# Designing a minibinder against a Trueperella methyltransferase

This site offers small side chains and exposed backbone, flanked by an arginine and an aspartate. A binder must cover a shallow surface while satisfying the polar groups it buries. The target is methylated-DNA--protein-cysteine methyltransferase from Trueperella, and the binder has 91 residues. All structures and binding outcomes here are predictions, with no experimental measurements behind them.

Target sequence: MYTTYLSPIGRLIINDDGVLRGLWTEDNAPSVVSTRPATGPVATWLDAYFAGENPPVTFPVEPEGTEFQQAVWEALRDIPYGQTRTYGQLAAAVGKSLARSTSARAIGTALGKNPILIVVPCHRVVGADGTLTGYAGGLERKRALLALENAPLRS

Starting design: QNYYDLGYDILFALDDGMTWEEIVEKYGKKTIEDMLDYMYNEMPDEEFDFFFDMLDAEFEDEEFYEENKEAYEAYKKLAEEVREKRKARNA

Predicted starting complex, target first:
């Protein structure tokens, strides 16, 4: 079921039918038509998150994707609120998880295809010099999320 | 200077479609050369092997390789020179 949530970073589209499967910015969401406002535990979580809190994720989160994509997204979920990781740190974590080689392009593609923004925190991966590259929701939104979390950015 | 992370940042910048000229402009020719020296002189074997396994995997994906082929080949050429020198040193 697709719903909308009005957030400080714009309108968000949510796919939740008892399991969270999608959370996108409006311009990056699947082609769906919905004006139904979001309610329930995901909306409550977003309320707390955008209030500057670190709420626990208590609802099921099941992004759909390949085994490789799942490994990348699971590595992202290990990045704590208010922290960042470099691309090299992410690559090492994914390599350990899969016990095999992978490519930066494959990881980058999985990052861009993250179907559950914010809750699967791809915005927390930054360049070693603190520069922001690639984010499905756009670089201004990535910067805003990191600032909300008080995450270290390159000064 | 975090040269370990710079090696990966360049790979992900290539994935983001940056040309080699743009990468050199962003990071600086000397900084890239210093990173390559780090890979030769200082990078631990385990990290070195993993980085190059990852680099090799970039060229196995024909679809993505074609999108930014010239930039990937420029980086690969520099990195392969380091790998060959290091292999010869350890022989």
């Amino acid at each position: 079921m697709y719903t909308t949530y009005l957030s400080p970073i714009g309108r968000l589209i949510i796919n939740d039918d008892g399991v969270l499967r999608g959370l996108w910015t409006e311009d990056n969401a699947p082609s769906v038509v919905s004006t139904r406002p979001a309610t329930g535990p995901v909306a409550t979580w977003l309320d707390a998150y955008f209030a500057g809190e670190n709420p626990p994720v208590t609802f099921p989160v099941e992004p759909e994707g390949t085994e490789f994509q799942q490994a990348v997204w699971e590595a992202l979920r290990d990045i704590p609120y208010g922290q960042t990781r470099t691309y090299g740190q992410l690559a090492a974590a994914v390599g350990k998880s899969l016990a095999r080689s992978t490519s930066a392009r494959a990881i980058g593609t999985a990052l861009g295809k993250n179907p559950i923004l914010i809750v699967v925190p791809c915005h927390r991966v930054v360049g070693a010099d603190g520069t922001l590259t690639g984010y499905a929701g756009g670089l201004e939104r990535k910067r805003a999320l990191l600032a909300l979390e008080n995450a270290p950015l390159r000064s | 200077q975090n040269y370990y992370d710079l090696g990966y940042d360049i790979l992900f910048a290539l994935d983001d479609g940056m040309t080699w000229e743009e990468i050199v402009e962003k990071y600086g020719k000397k900084t890239i050369e210093d990173m390559l020296d780090y890979m030769y002189n200082e990078m631990p074997d385990e990290e070195f092997d993993f980085f190059f396994d990852m680099l090799d995997a970039e060229f196995e994906d024909e679809e993505f390789y074609e999108e930014n082929k010239e930039a990937y080949e420029a980086y690969k050429k520099l990195a392969e020179e380091v790998r060959e020198k290091r292999k010869a040193r350890n022989a």

Each candidate mutates the baseline, the best design so far. Mutations always refer to the binder.

## 1. M54H, F64Y, Y65D, Y72I

With M54H, F64Y, Y65D and Y72I, the candidate ranks far lower and has no reliable binding pose. In the baseline, M54 on helix 4 covers target A91 and T102 through A104, while F64 meets target R105. Polar histidine may fit that patch poorly, though any of these mutations could contribute.

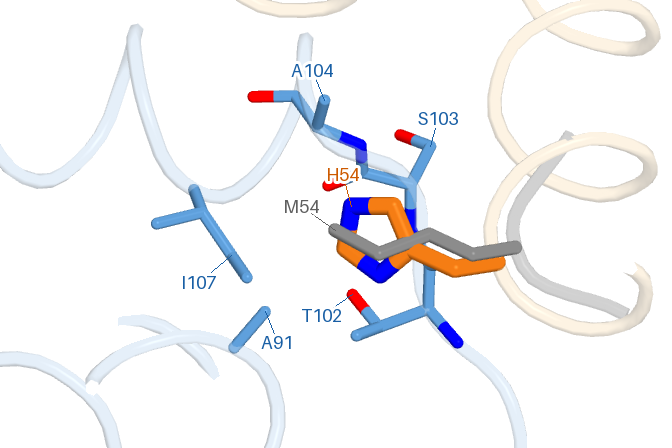
M54H overlaid on the baseline pose near target A91 and T102 through A104, with the old side chain gray, the new one orange and target residues blue. Dashes in these pictures mark polar contacts in a single prediction; the description keeps to bonds found in a majority of the models.

## 2. F12P, K26E, F50M, E58P

F12P, K26E, F50M and E58P are predicted to impair binding severely, leaving the pose unresolved. Binder F12 normally rests against target Y87, A104, I107 and G108, and E58 hydrogen-bonds to the backbone of target A104 and R105. Prolines remove these side chains and probably distort helices 1 and 4.

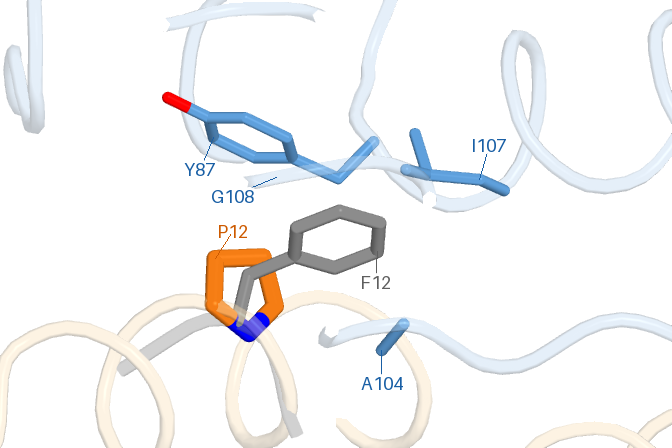
F12P overlaid on the baseline pose beside target Y87, A104, I107 and G108.

## 3. D53N

D53N alone ranks far lower, with no dependable pose. Binder D53, on helix 4, only grazes target S101 and T102. Its charge may matter, but those contacts do not explain so large an effect.

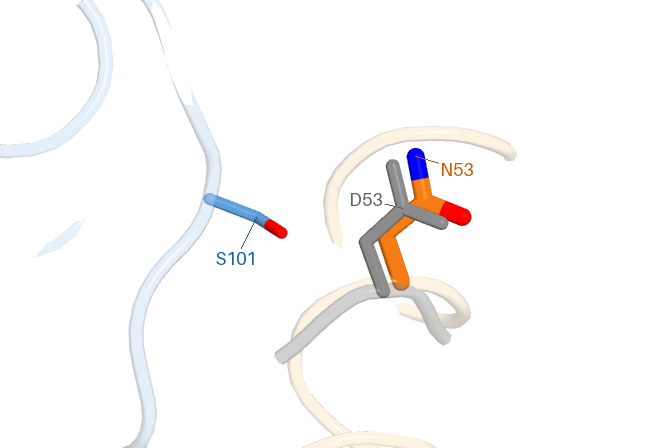
D53N near target S101.

## 4. D15S, K26R, D56K

Together, D15S, K26R and D56K are predicted to improve binding, and they enter the baseline. Binder D15 lay against target R105; the smaller serine also reaches A104 and hydrogen-bonds to R105 through its own backbone. On helix 2, R26 turns a glancing contact into a hydrogen bond with target T131. Position 56 makes no lasting contact. These gains may outweigh the loss of binder E67's salt bridge to R105.

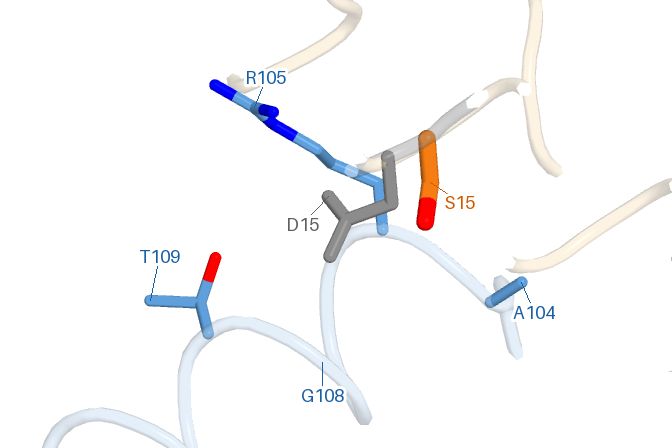
D15S beside target A104, R105, G108 and T109.

## 5. D5E, F12Y, E63T

The candidate carrying D5E, F12Y and E63T ranks far lower and cannot be placed reliably. Glutamate lengthens binder D5, which hydrogen-bonds to target T86, and tyrosine pushes a hydroxyl toward F12's largely nonpolar surroundings. Either could spoil a close fit.

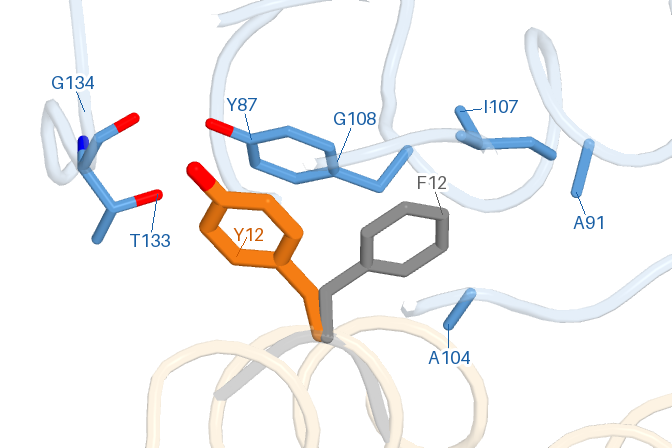
F12Y overlaid on the baseline pose among target Y87, A104, I107 and G108.

## 6. Y8D, E58K, Y65H

Y8D, E58K and Y65H are predicted to weaken binding sharply, and no clear pose emerges. Aspartate removes the ring covering target G88 and A91. Lysine cannot accept hydrogen bonds from the target backbone as E58 can, and brings positive charge near target R105. Both are plausible causes.

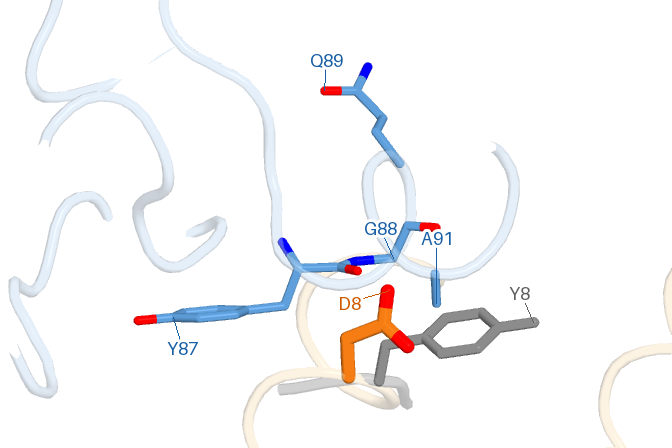
Y8D overlaid on the baseline pose near target Y87, G88, Q89 and A91.

## 7. E63K

E63K ranks higher and is carried forward. The glutamate on binder helix 5 only brushed target R105, and the lysine has no persistent target contact. The interface does not explain the gain; an effect within the binder is possible.

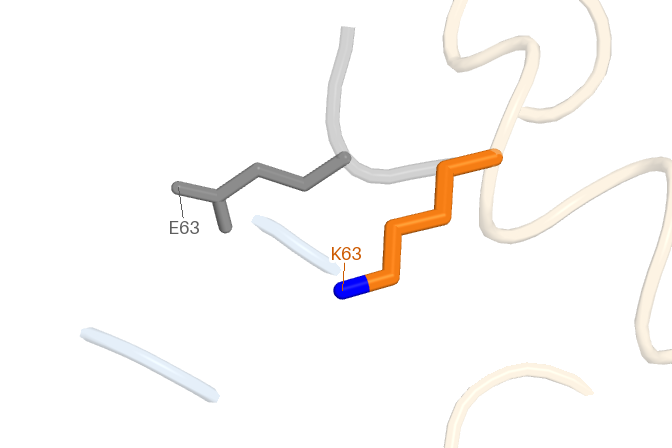
E63K, with the old binder overlaid on the new pose and no target residue close enough to draw.

## 8. A79V

A79V leaves the ranking essentially unchanged and is not kept. Neither side chain at this helix 6 position engages the target. Binder Y4 loses contact with target G88, at no evident cost.

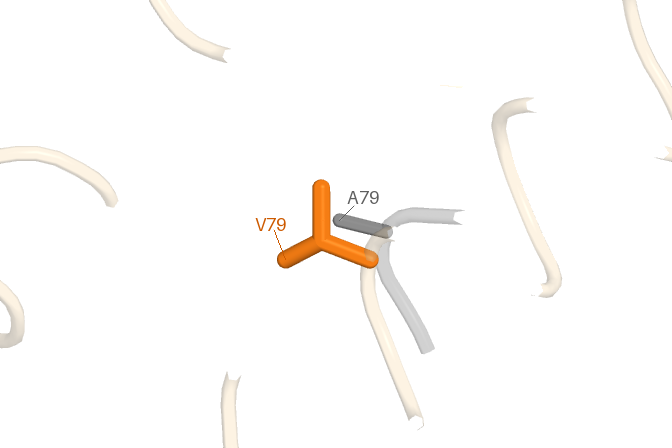
A79V, with no target residue close enough to draw.

## 9. Q1I, Y4E, Y27N, D61N

Combining Q1I, Y4E, Y27N and D61N is predicted to impair binding greatly, with the pose left uncertain. Of the original residues, only Y4 sits firmly against the target, at G88. Glutamate may suit that spot poorly, although candidate 8 tolerates losing the contact. Binder Y27 and D61 merely skim target D129 and R105, respectively.

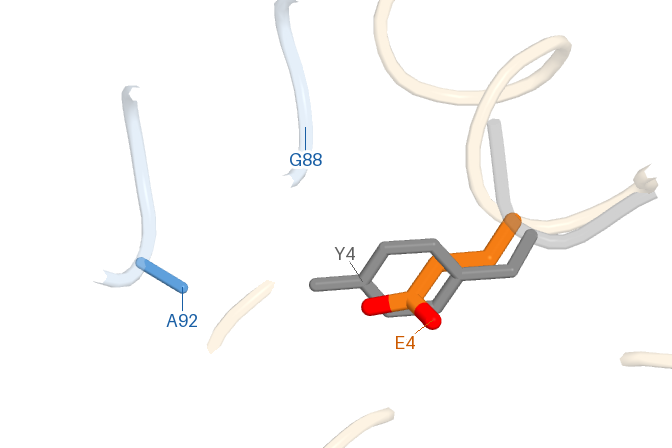
Y4E overlaid on the baseline pose near target G88 and A92.

## 10. F12G, S15D, F50E, D53E

F12G, S15D, F50E and D53E send the candidate far lower in rank, without a credible pose. Glycine strips away binder F12's ring, while glutamate puts a charge where F50 covers target A91 and G95. Losing both nonpolar surfaces probably matters, but the mutations at 15 and 53 could add to the damage.

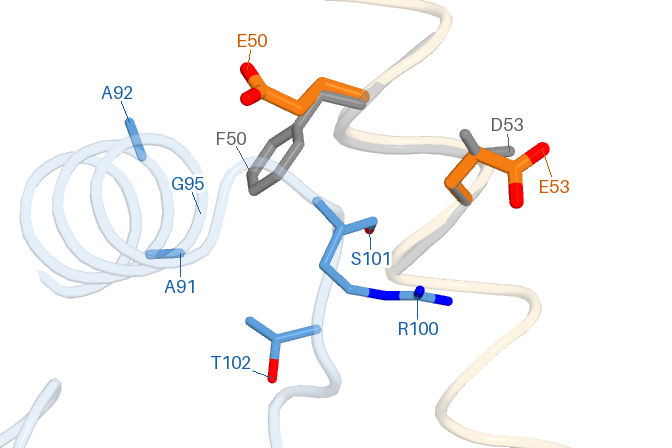
F50E and D53E overlaid on the baseline pose near target A91, A92, G95 and S101.

## 11. Q1N, D5M, R26Y, D61A

Predicted binding weakens drastically with Q1N, D5M, R26Y and D61A, and the pose is undetermined. Methionine is a poor substitute for D5's hydrogen bond to target T86. Tyrosine cannot reproduce the salt bridge that R26 makes to target D129 in this baseline. Either loss could contribute.

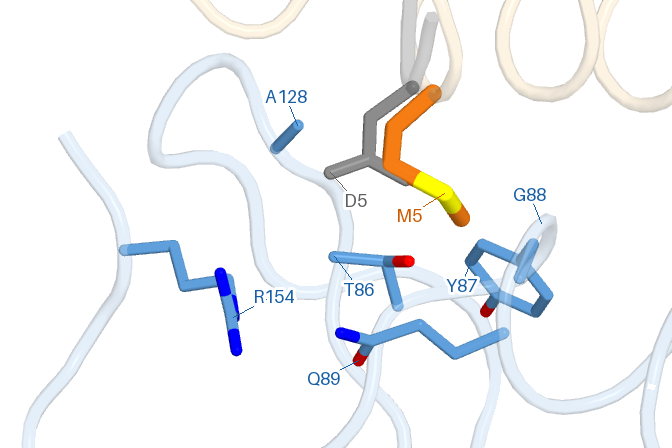
D5M overlaid on the baseline pose near target T86, G88 and A128.

## 12. A57N

A57N is predicted to strengthen binding and joins the baseline. Alanine on binder helix 4 simply touched target S103. Asparagine reaches along the target loop, lying against T102 and hydrogen-bonding to its backbone and to S101. The amide appears well matched to this polar edge.

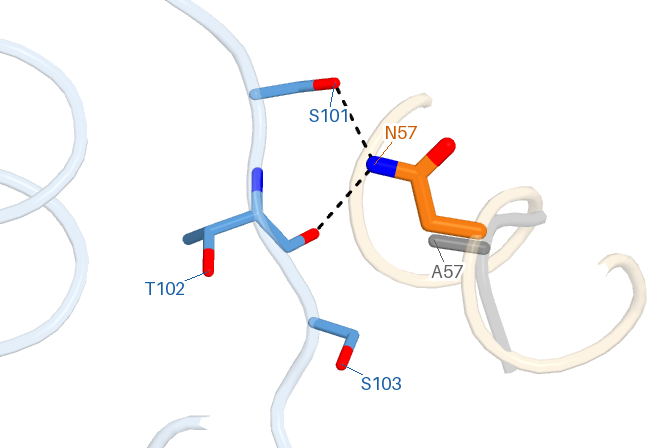
A57N beside target S101, T102 and S103.

## 13. D34E, E58D, F64L, Y72L

With D34E, E58D, F64L and Y72L, the candidate ranks far higher and becomes the baseline. The shorter D58 keeps the hydrogen bonds to the backbone of target A104 and R105, and L64 still meets R105. Positions 34 and 72 lie off the interface. Binder N57 gains contact with target S103, and E67 recovers its salt bridge to R105. Smaller side chains may permit closer seating, but no mutation is isolated.

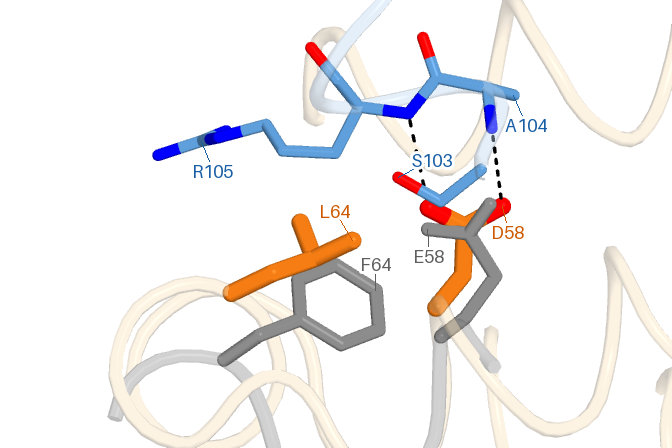
E58D and F64L beside target S103, A104 and R105.

## 14. K63Y

K63Y ranks lower and is dropped. Both side chains only graze target R105, but the surroundings shift. Binder D61 gains a salt bridge to R105, while S15's hydrogen bond and E67's salt bridge to it disappear, as does N57's contact with target S103. That exchange may explain the decline.

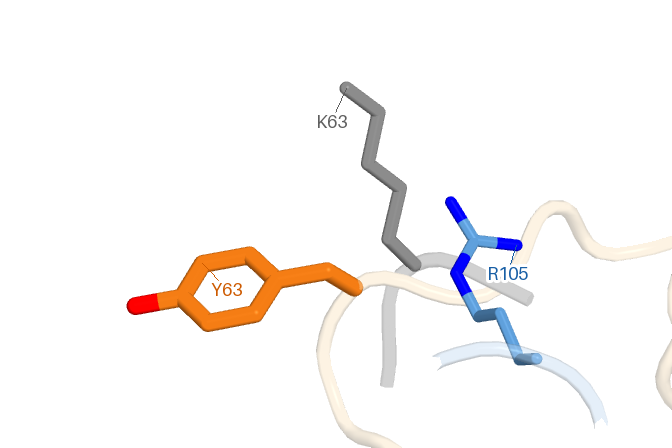
K63Y near target R105.

## 15. L11M, F12V, F50L

L11M, F12V and F50L are predicted to impair binding heavily, and the pose becomes unreliable. Binder L11 and F12 meet at target A104, while F50 covers A91 and G95. All replacements are hydrophobic, which suggests that size and shape matter too.

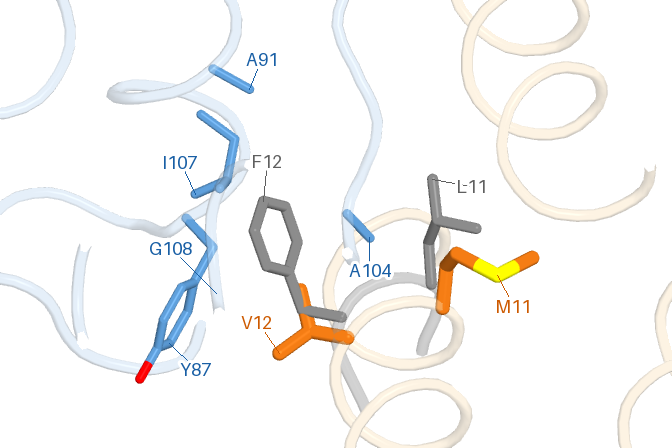
F12V and L11M near target Y87, A104, I107 and G108.

## 16. L11D, D61G, L64Y, E67N

L11D, D61G, L64Y and E67N rank far lower together, yielding no trustworthy pose. Aspartate puts charge against target A104, tyrosine adds bulk beside R105, and asparagine removes the salt bridge to R105. Candidate 4 tolerates losing that bridge, so it is unlikely to be the whole explanation.

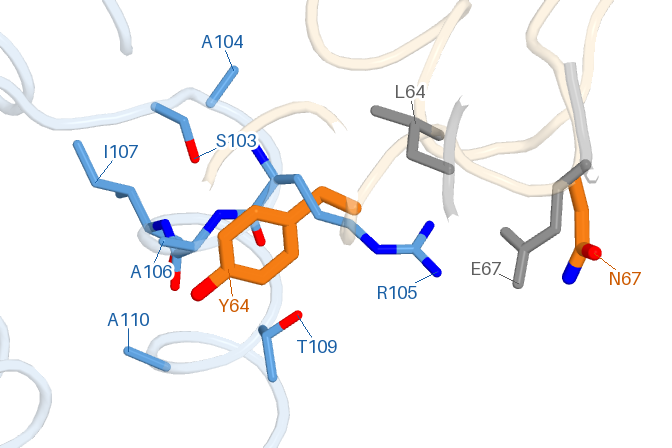
L64Y and E67N overlaid on the baseline pose near target S103, A104 and R105.

## The resulting design

Candidate 13 is the best overall and ranks far higher than the start, with a confidently predicted interface. It carries D15S, K26R, D34E, D56K, A57N, E58D, E63K, F64L and Y72L.

Final design: QNYYDLGYDILFALSDGMTWEEIVERYGKKTIEEMLDYMYNEMPDEEFDFFFDMLKNDFEDEKLYEENKEALEAYKKLAEEVREKRKARNA

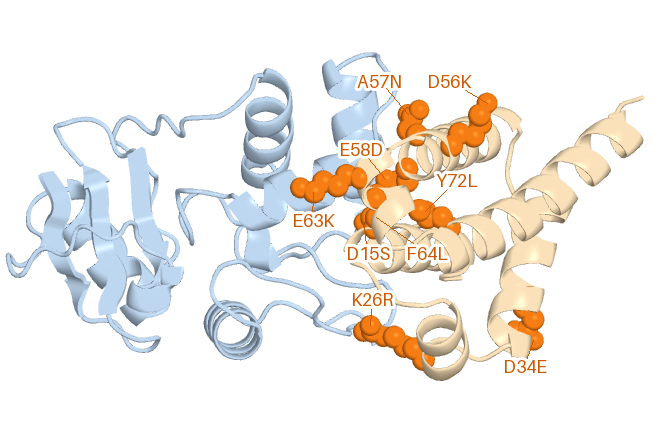
The final complex, with the target pale blue, the binder pale orange and side chains that differ from the start as orange spheres.

## What this target wants

The predictions favor a nonpolar center on binder helices 1 and 4: aromatic Y8, F12 and F50, with L11 and M54, covering target Y87, G88, A91, G95, A104 and I107.

Around it, they favor well-placed polar groups. Binder D5 hydrogen-bonds to target T86, D9 to the A128 backbone, R26 to T131, and N57 to S101 and the T102 backbone. A carboxylate at 58 caps the backbone of A104 and R105. Small S15, nonpolar L64 and acidic E67 surround target R105.

The predictions argue against D53N and prefer lysine to glutamate or tyrosine at 63. They also discourage helix prolines, charges in the nonpolar center and replacing F12, although that evidence comes only from combined mutations.